# Shaping an antibody against an Armatimonadota HPt domain

The target is an HPt domain-containing protein from an Armatimonadota bacterium, and the sequence may cover just one domain.

Target sequence: MTEQINRDQNWLNEARSRYIESGSKKISDLEQAIEEVKSDPENKNQKRRLGRLLHNLIGSGASYGFPEISEIARYMAECIKSKSKNEPRLDEETIKNLQRSLNRLRDLFKKLQAQ

Starting antibody Fv: VH: QVQLVQSGAEVKKPGSSVKVSCKASGGNFSSFTLSWVRQAPGQGLEWMGWIKIVVGQPNYAQKFQGRVIITADESSNTAYMELNSLKSEDTAVYYCAKAEYVITSGSSLSFIYWFGIWGQGTMVTVSS VL: DIVLTQTPLSLPVSLGDQASISCRSSQSLVDDDGNNYLHWYLQKPGQSPKLLIYKASERASGVPDRFSGSGSGTDFTLKISRVEAEDLGVYFCSQGLSFFLYTFGAGTKLELK

Computed backbone of the complex, before any changes:
Amino acid sequence: MTEQINRDQNWLNEARSRYIESGSKKISDLEQAIEEVKSDPENKNQKRRLGRLLHNLIGSGASYGFPEISEIARYMAECIKSKSKNEPRLDEETIKNLQRSLNRLRDLFKKLQAQ
Amino acid sequence: QVQLVQSGAEVKKPGSSVKVSCKASGGNFSSFTLSWVRQAPGQGLEWMGWIKIVVGQPNYAQKFQGRVIITADESSNTAYMELNSLKSEDTAVYYCAKAEYVITSGSSLSFIYWFGIWGQGTMVTVSS
Amino acid sequence: DIVLTQTPLSLPVSLGDQASISCRSSQSLVDDDGNNYLHWYLQKPGQSPKLLIYKASERASGVPDRFSGSGSGTDFTLKISRVEAEDLGVYFCSQGLSFFLYTFGAGTKLELK
Repeated sequence: MTEQINRDQNWLNEARSRYIESGSKKISDLEQAIEEVKSDPENKNQKRRLGRLLHNLIGSGASYGFPEISEIARYMAECIKSKSKNEPRLDEETIKNLQRSLNRLRDLFKKLQAQ
Repeated sequence: QVQLVQSGAEVKKPGSSVKVSCKASGGNFSSFTLSWVRQAPGQGLEWMGWIKIVVGQPNYAQKFQGRVIITADESSNTAYMELNSLKSEDTAVYYCAKAEYVITSGSSLSFIYWFGIWGQGTMVTVSS
Repeated sequence: DIVLTQTPLSLPVSLGDQASISCRSSQSLVDDDGNNYLHWYLQKPGQSPKLLIYKASERASGVPDRFSGSGSGTDFTLKISRVEAEDLGVYFCSQGLSFFLYTFGAGTKLELK
């Protein structure tokens, strides 16, 4: 029992480390998705892609024990949903909120990587 | 278990401001969403706004926009609600509450919120 | 803006009675998966509100099974199968559809005849 508990804990710690190491890619993907929504604002697919990235981040943050990651991602997801049903264009204030939140998320990943 | 403890009762004159504190213990404060709800004597509950701590961005009910400031201090695990330009109708008990949520399944990004944990309330009396 | 209308505003009862409280929403509170964003709170005299029911029908931890919630979309009901003295107070429905907007009904006072 004790030896199995130790093996399970090591596996979980390794999974968490791999998750955090992939933070730069997660940030890059979000940055690109936000930029694509800005540059192609009538394209519903760009908003949907951003939504899927955020949805995945909400789930994975909680699952790996990083609730702050999930909370930032959830705030971003609500920003893109809250204004109009089926409206692809996000207003300028929403884009600024997304960019500010992305910076907070980037800083959080850097902090976790330094641990 | 999470607990929310609020600052004591206050008596204020019209035109002044009040700042109520809400200190959390237990849990991960950075992951909280804290809300402020008030209740005038003999009246119902009135949502004032909330703040997602890790984001630091508050959202306010339209009625209070421009008069309320909701903030948080992660180093002290404390949220604050400041109400400016007080009037006699601002006499109320002010509650902080922690939001709980679930993410609904499927392709929909749906979030269901409720308040599972409440502070004890802070009576603010505005009288000349 | 979402308006929640509770009826009745006052409900006199005797201990042991069944009680039924209605909450009606100006907009549908159900998502595509059938999840409702409607919740119920009880505020006993001199106390903070406490969660009773979330998502229309789910009892919060420690809430007796004499409390039940039902309904979907715009019409919701809270029932108490046998009222006890500790159940007296004001019942509020609420909706939490998004982070940017939360609203409460006006309340229903459950009180002794």

The site is mostly helical, running from H55 and I58 through E68, E71, R74, Y75 and E78 to R100 and R104. Antibody residues are labelled heavy or light and numbered sequentially along each chain; unlabelled residues are the target's. Each mutant is compared with the parent, the best design so far. All structures and binding effects here are model predictions, not experimental findings.

## 1. Heavy Y101K, heavy F111Y and light F99K

In CDR-H3, heavy Y101 hydrogen-bonds to E71 and lies against R74, while heavy F111 covers I58, R74, A77 and E78. Light F99 rests against Y75 and E78. Predicted binding is far weaker, with no reliable pose. Lysines probably replace the broad rings poorly, and the added hydroxyl may not fit, but the swaps cannot be separated.

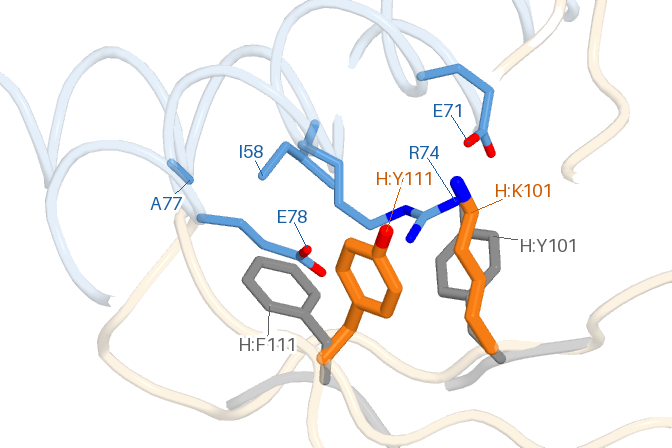
Heavy F111Y and Y101K overlaid on the parent's pose near I58, E71, R74, A77 and E78, with old side chains gray, new ones orange and target residues blue. Only one of the repeated predictions is pictured each time, with dashes for its possible hydrogen bonds; the text counts only contacts that most of the models share.

## 2. Light F100I

This CDR-L3 ring contacts C79 and S82. The swap is predicted to be neutral, so the parent stays. Isoleucine makes no lasting contact, and heavy K52 trades its salt bridge from E71 to E78. The ring appears dispensable.

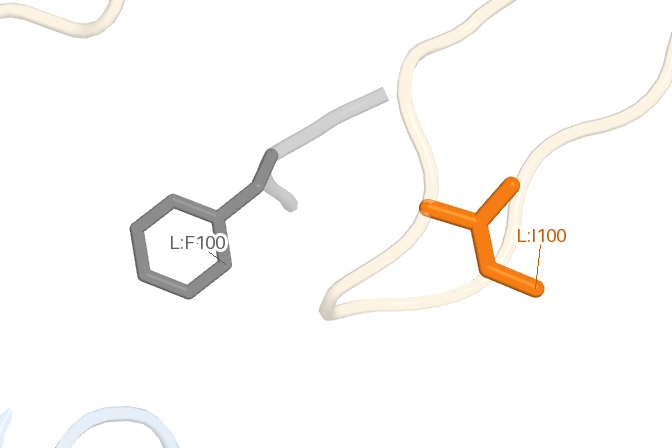
Light F100I, with the parent laid onto the mutant's pose.

## 3. Heavy Q57E, heavy I112V and light Y102F

Heavy Q57, in CDR-H2, only grazes Y75 and R100; the other two have no persistent target contact. The mutant is predicted to bind better and becomes the parent. Heavy E57 forms salt bridges with R100 and R104, while heavy K52 switches from E71 to E78. An acid beside these arginines is the likeliest explanation, though it is not tested alone.

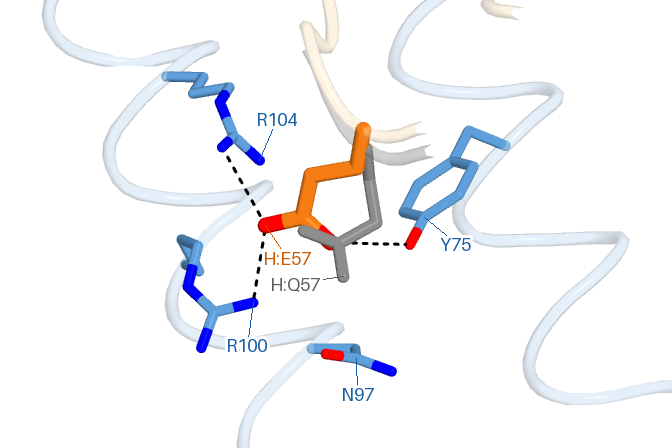
Heavy Q57E with Y75, N97, R100 and R104.

## 4. Heavy K52V

This CDR-H2 lysine lies against Y75 and pairs with E78, but also sits near the positive R74. The swap is predicted to boost binding and is kept. Valine only brushes E71, R74 and Y75, and heavy T33 gains a hydrogen bond to R74. Relieving the repulsion probably outweighs losing the salt bridge.

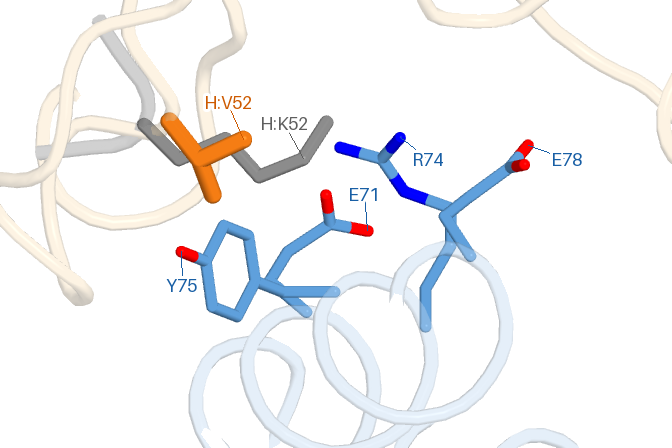
Heavy K52V with E71, R74, Y75 and E78.

## 5. Light G96S

This CDR-L3 glycine has no regular contact with the target. Predicted binding is essentially unchanged, and the swap is dropped. Serine also stays clear, so the loop seems to tolerate a small side chain here.

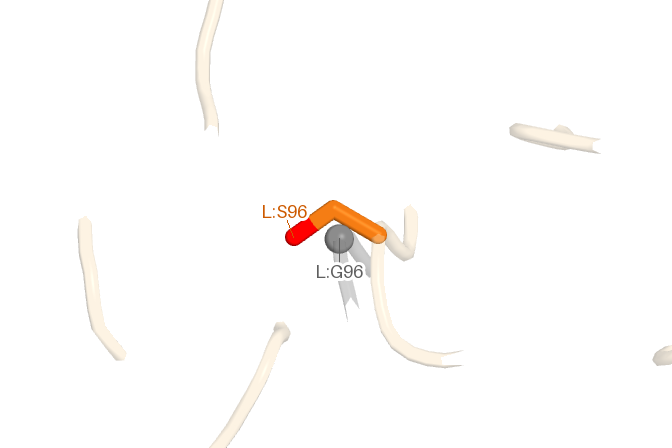
Close-up of light G96S.

## 6. Heavy N28S, heavy I103E and light F102Y

Heavy N28, in CDR-H1, hydrogen-bonds to E68, and heavy I103, in CDR-H3, leans on I58. Light F102, which reverts to tyrosine, is off the interface. The mutant is predicted to bind much worse and cannot be placed with confidence. Putting a charge against hydrophobic I58 is a plausible cause, although the shorter serine may also miss E68.

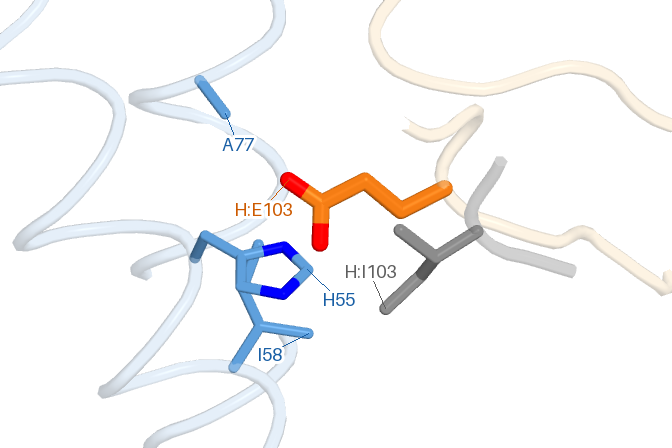
Heavy I103E overlaid on the parent's pose, with H55, I58 and A77.

## 7. Heavy S31A and light F99G

Heavy S31 touches P67, and light F99 lies against E78. Together the swaps are predicted to be strongly deleterious, and the pose becomes uncertain. Removing a whole ring and loosening CDR-L3 seems more disruptive than losing a serine hydroxyl, but either could contribute.

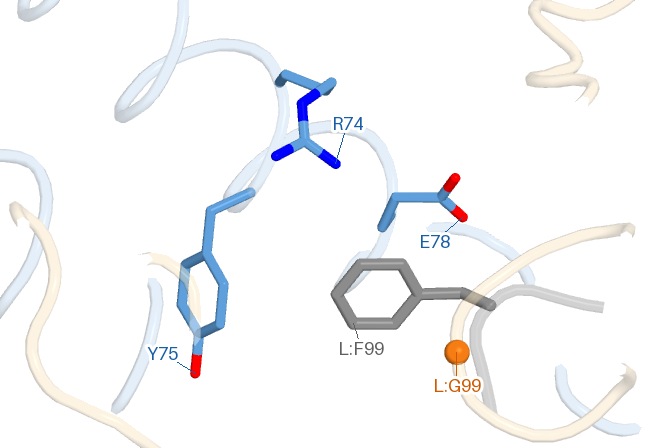
Light F99G overlaid on the parent's pose, with R74, Y75 and E78.

## 8. Heavy P58T

This CDR-H2 proline follows heavy E57 and makes no sustained target contact. Predicted binding is much weaker, and no dependable pose emerges. Contacts do not explain this; the loop's shape may be sensitive in this parent.

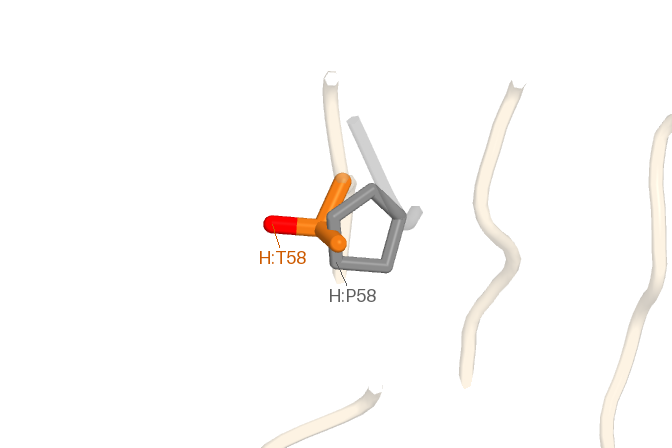
Close-up of heavy P58T.

## 9. Heavy S30N

The serine sits against E68. The mutant is predicted to bind about as well, and the parent is retained. Asparagine hydrogen-bonds to E68, but heavy N28 loses its own bond to that residue and heavy E57 slips off Y75. One donor apparently just replaces another.

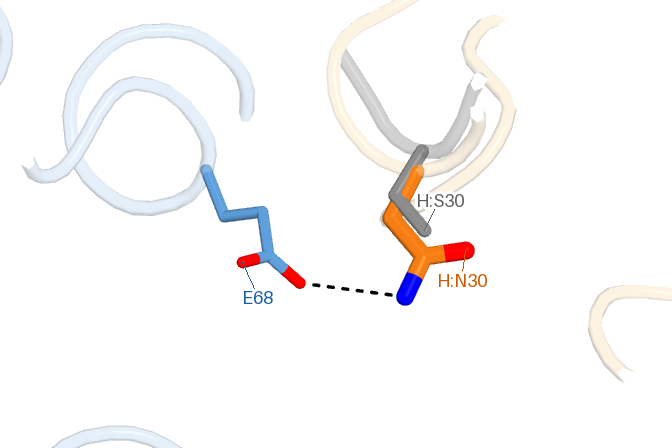
Heavy S30N with E68.

## 10. Heavy N28E and heavy F111G

Heavy N28 bonds to E68, and heavy F111 spans I58, R74, A77 and E78. The pair is predicted to diminish binding sharply. The glutamate merely skims P67, the glycine hardly reaches E78, and heavy L109 leaves H55. Losing the ring probably costs most, though an acid near E68 may add to the penalty.

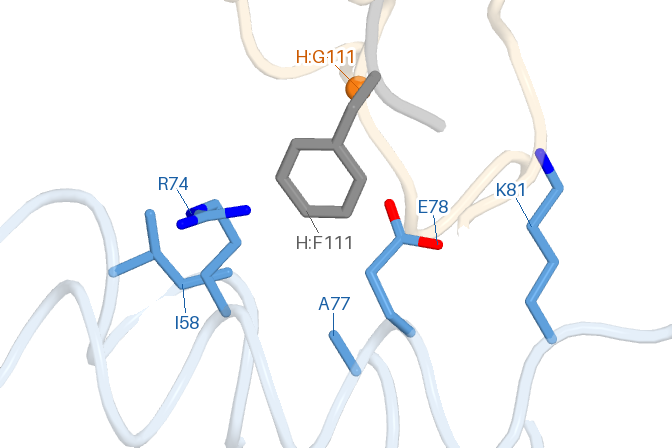
Heavy F111G with I58, R74, A77, E78 and K81.

## 11. Heavy N59T and heavy Y113R

Heavy N59 just brushes Y75, whereas heavy Y113, in CDR-H3, hydrogen-bonds to R74 and E78 and rests against the latter. This mutant is predicted to bind far worse, without a credible pose. The tyrosine's richer contacts make its loss the likelier cause.

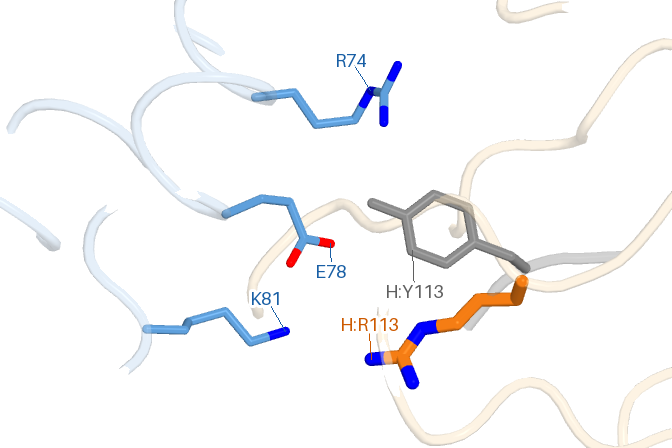
Heavy Y113R overlaid on the parent's pose, with R74, E78 and K81.

## 12. Heavy Y113R

The tyrosine bridging R74 and E78 is now swapped alone. Predicted binding is again far weaker and the pose unresolved, so this swap suffices to explain the previous result. A tyrosine hydroxyl can both donate and accept hydrogen bonds, suiting the oppositely charged pair. Arginine might pair with E78 but would likely repel R74.

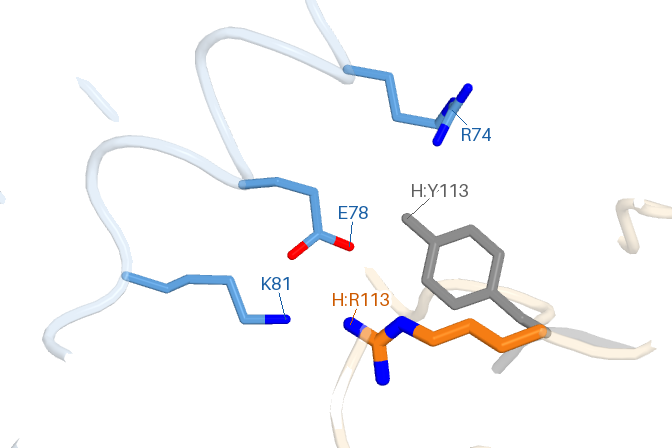
The single swap heavy Y113R on the parent's pose, with R74, E78 and K81.

## 13. Heavy S31T, heavy E57Y and heavy S110T

Heavy S31 touches P67, heavy E57 lies against Y75 and pairs with R100 and R104, and heavy S110 grazes K81. The combination is predicted to be highly deleterious, leaving no trustworthy pose. Tyrosine cannot form those salt bridges, which fits the reading of mutant 3, although the threonines could also interfere.

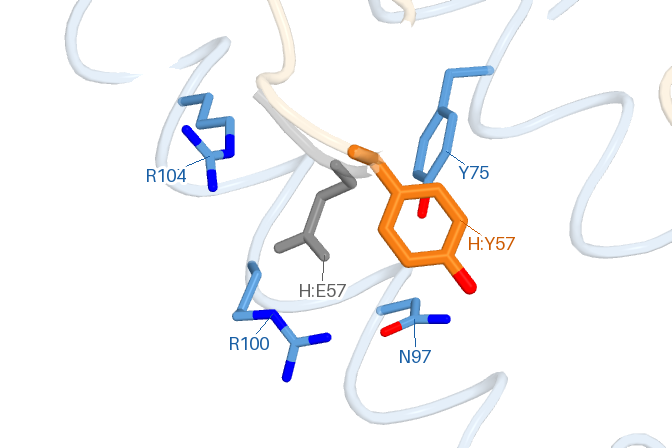
Heavy E57Y overlaid on the parent's pose, with Y75, N97, R100 and R104.

## 14. Light F100R and light L101S

Neither CDR-L3 residue keeps hold of the target in this parent. Predicted binding is stronger, and both swaps carry forward. The new residues make no consistent contact either, so the interface offers no explanation. Polar side chains may simply suit this stretch of loop.

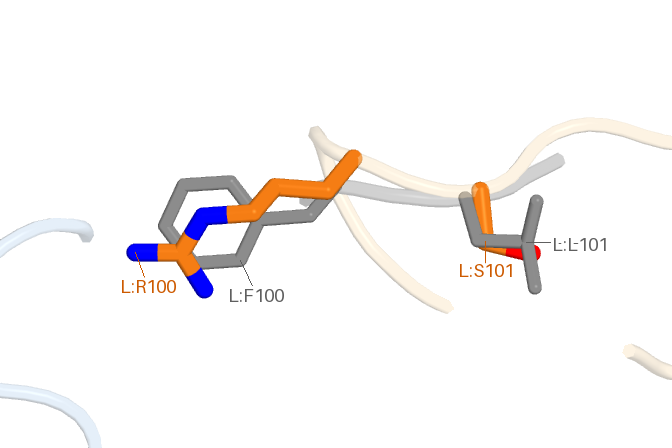
Close-up of light F100R and L101S.

## 15. Heavy G106R and heavy L109F

In CDR-H3, the backbone of heavy G106 hydrogen-bonds to H55, and heavy L109 contacts G51, H55 and A77. The pair is predicted to be neutral and is not kept. The backbone bond disappears, while phenylalanine lies against G51, R52 and H55. Gains and losses may cancel.

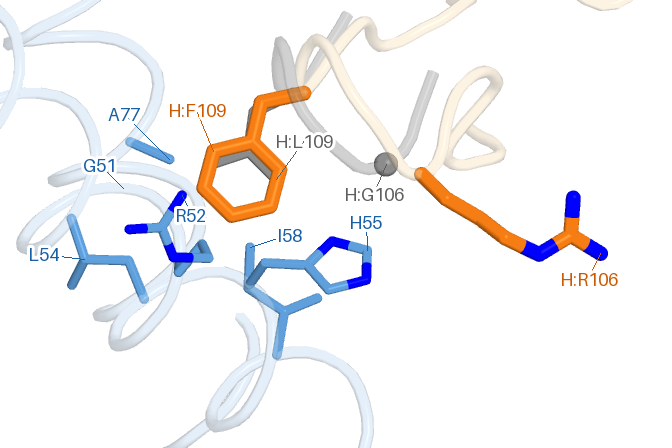
Heavy L109F and G106R with G51, R52, L54, H55, I58 and A77.

## 16. Heavy P58T and heavy A99M

The proline swap returns alongside one at the base of CDR-H3; neither old residue has a stable target contact. The mutant is predicted to bind better and becomes the parent. The new side chains stay off the target, but heavy N28 settles against P67 and E68, and heavy S31 against E68. Heavy Y101 loses its hydrogen bond to E71.

The effect is presumably indirect. Heavy P58T alone was predicted to be very harmful, so either the methionine or the light-chain swaps inherited from mutant 14 may change how it is accommodated.

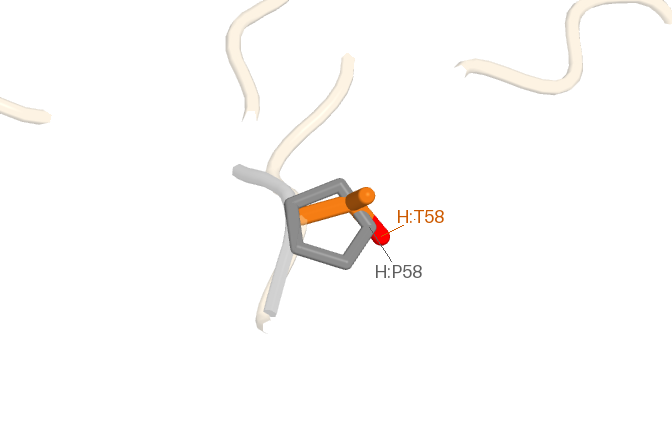
Close-up of heavy P58T in this mutant.

## What the predictions favor

Mutant 16 is the best design overall, with a confidently modelled interface and far stronger predicted binding than the start. It carries heavy K52V, Q57E, P58T, A99M and I112V, plus light F100R, L101S and Y102F.

Final sequence: VH: QVQLVQSGAEVKKPGSSVKVSCKASGGNFSSFTLSWVRQAPGQGLEWMGWIVIVVGETNYAQKFQGRVIITADESSNTAYMELNSLKSEDTAVYYCAKMEYVITSGSSLSFVYWFGIWGQGTMVTVSS VL: DIVLTQTPLSLPVSLGDQASISCRSSQSLVDDDGNNYLHWYLQKPGQSPKLLIYKASERASGVPDRFSGSGSGTDFTLKISRVEAEDLGVYFCSQGLSFRSFTFGAGTKLELK

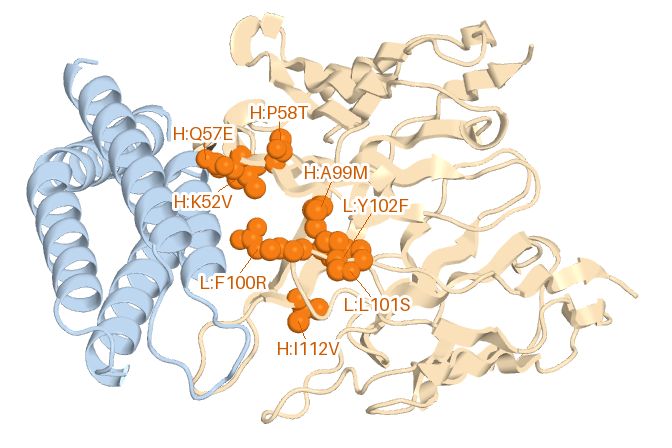
The final complex, with the target pale blue, the antibody pale orange and side chains that differ from the start as orange spheres.

The predictions favor an aromatic core around R74 and E78. The clearest case is heavy Y113, whose hydroxyl serves both charges. Heavy F111, heavy Y101 and light F99 also look worth keeping, although they were only changed in combinations.

Beside this core, they favor a small nonpolar residue at heavy 52, which joins heavy V54 and V55 over E71, I72 and Y75. An acid at heavy 57 suits R100 and R104, with the R100 bridge persisting in the final model. E68 is served by a neutral hydrogen-bond donor in CDR-H1, and I58 by hydrophobic side chains. Light 100 and 101 can be polar.

Avoid positive charge next to R74, even where E78 offers a partner, and be wary of acids facing I58 or E68 and of stripping away the central rings. Judge swaps outside the interface in context, since their predicted effect can depend on the rest of the antibody.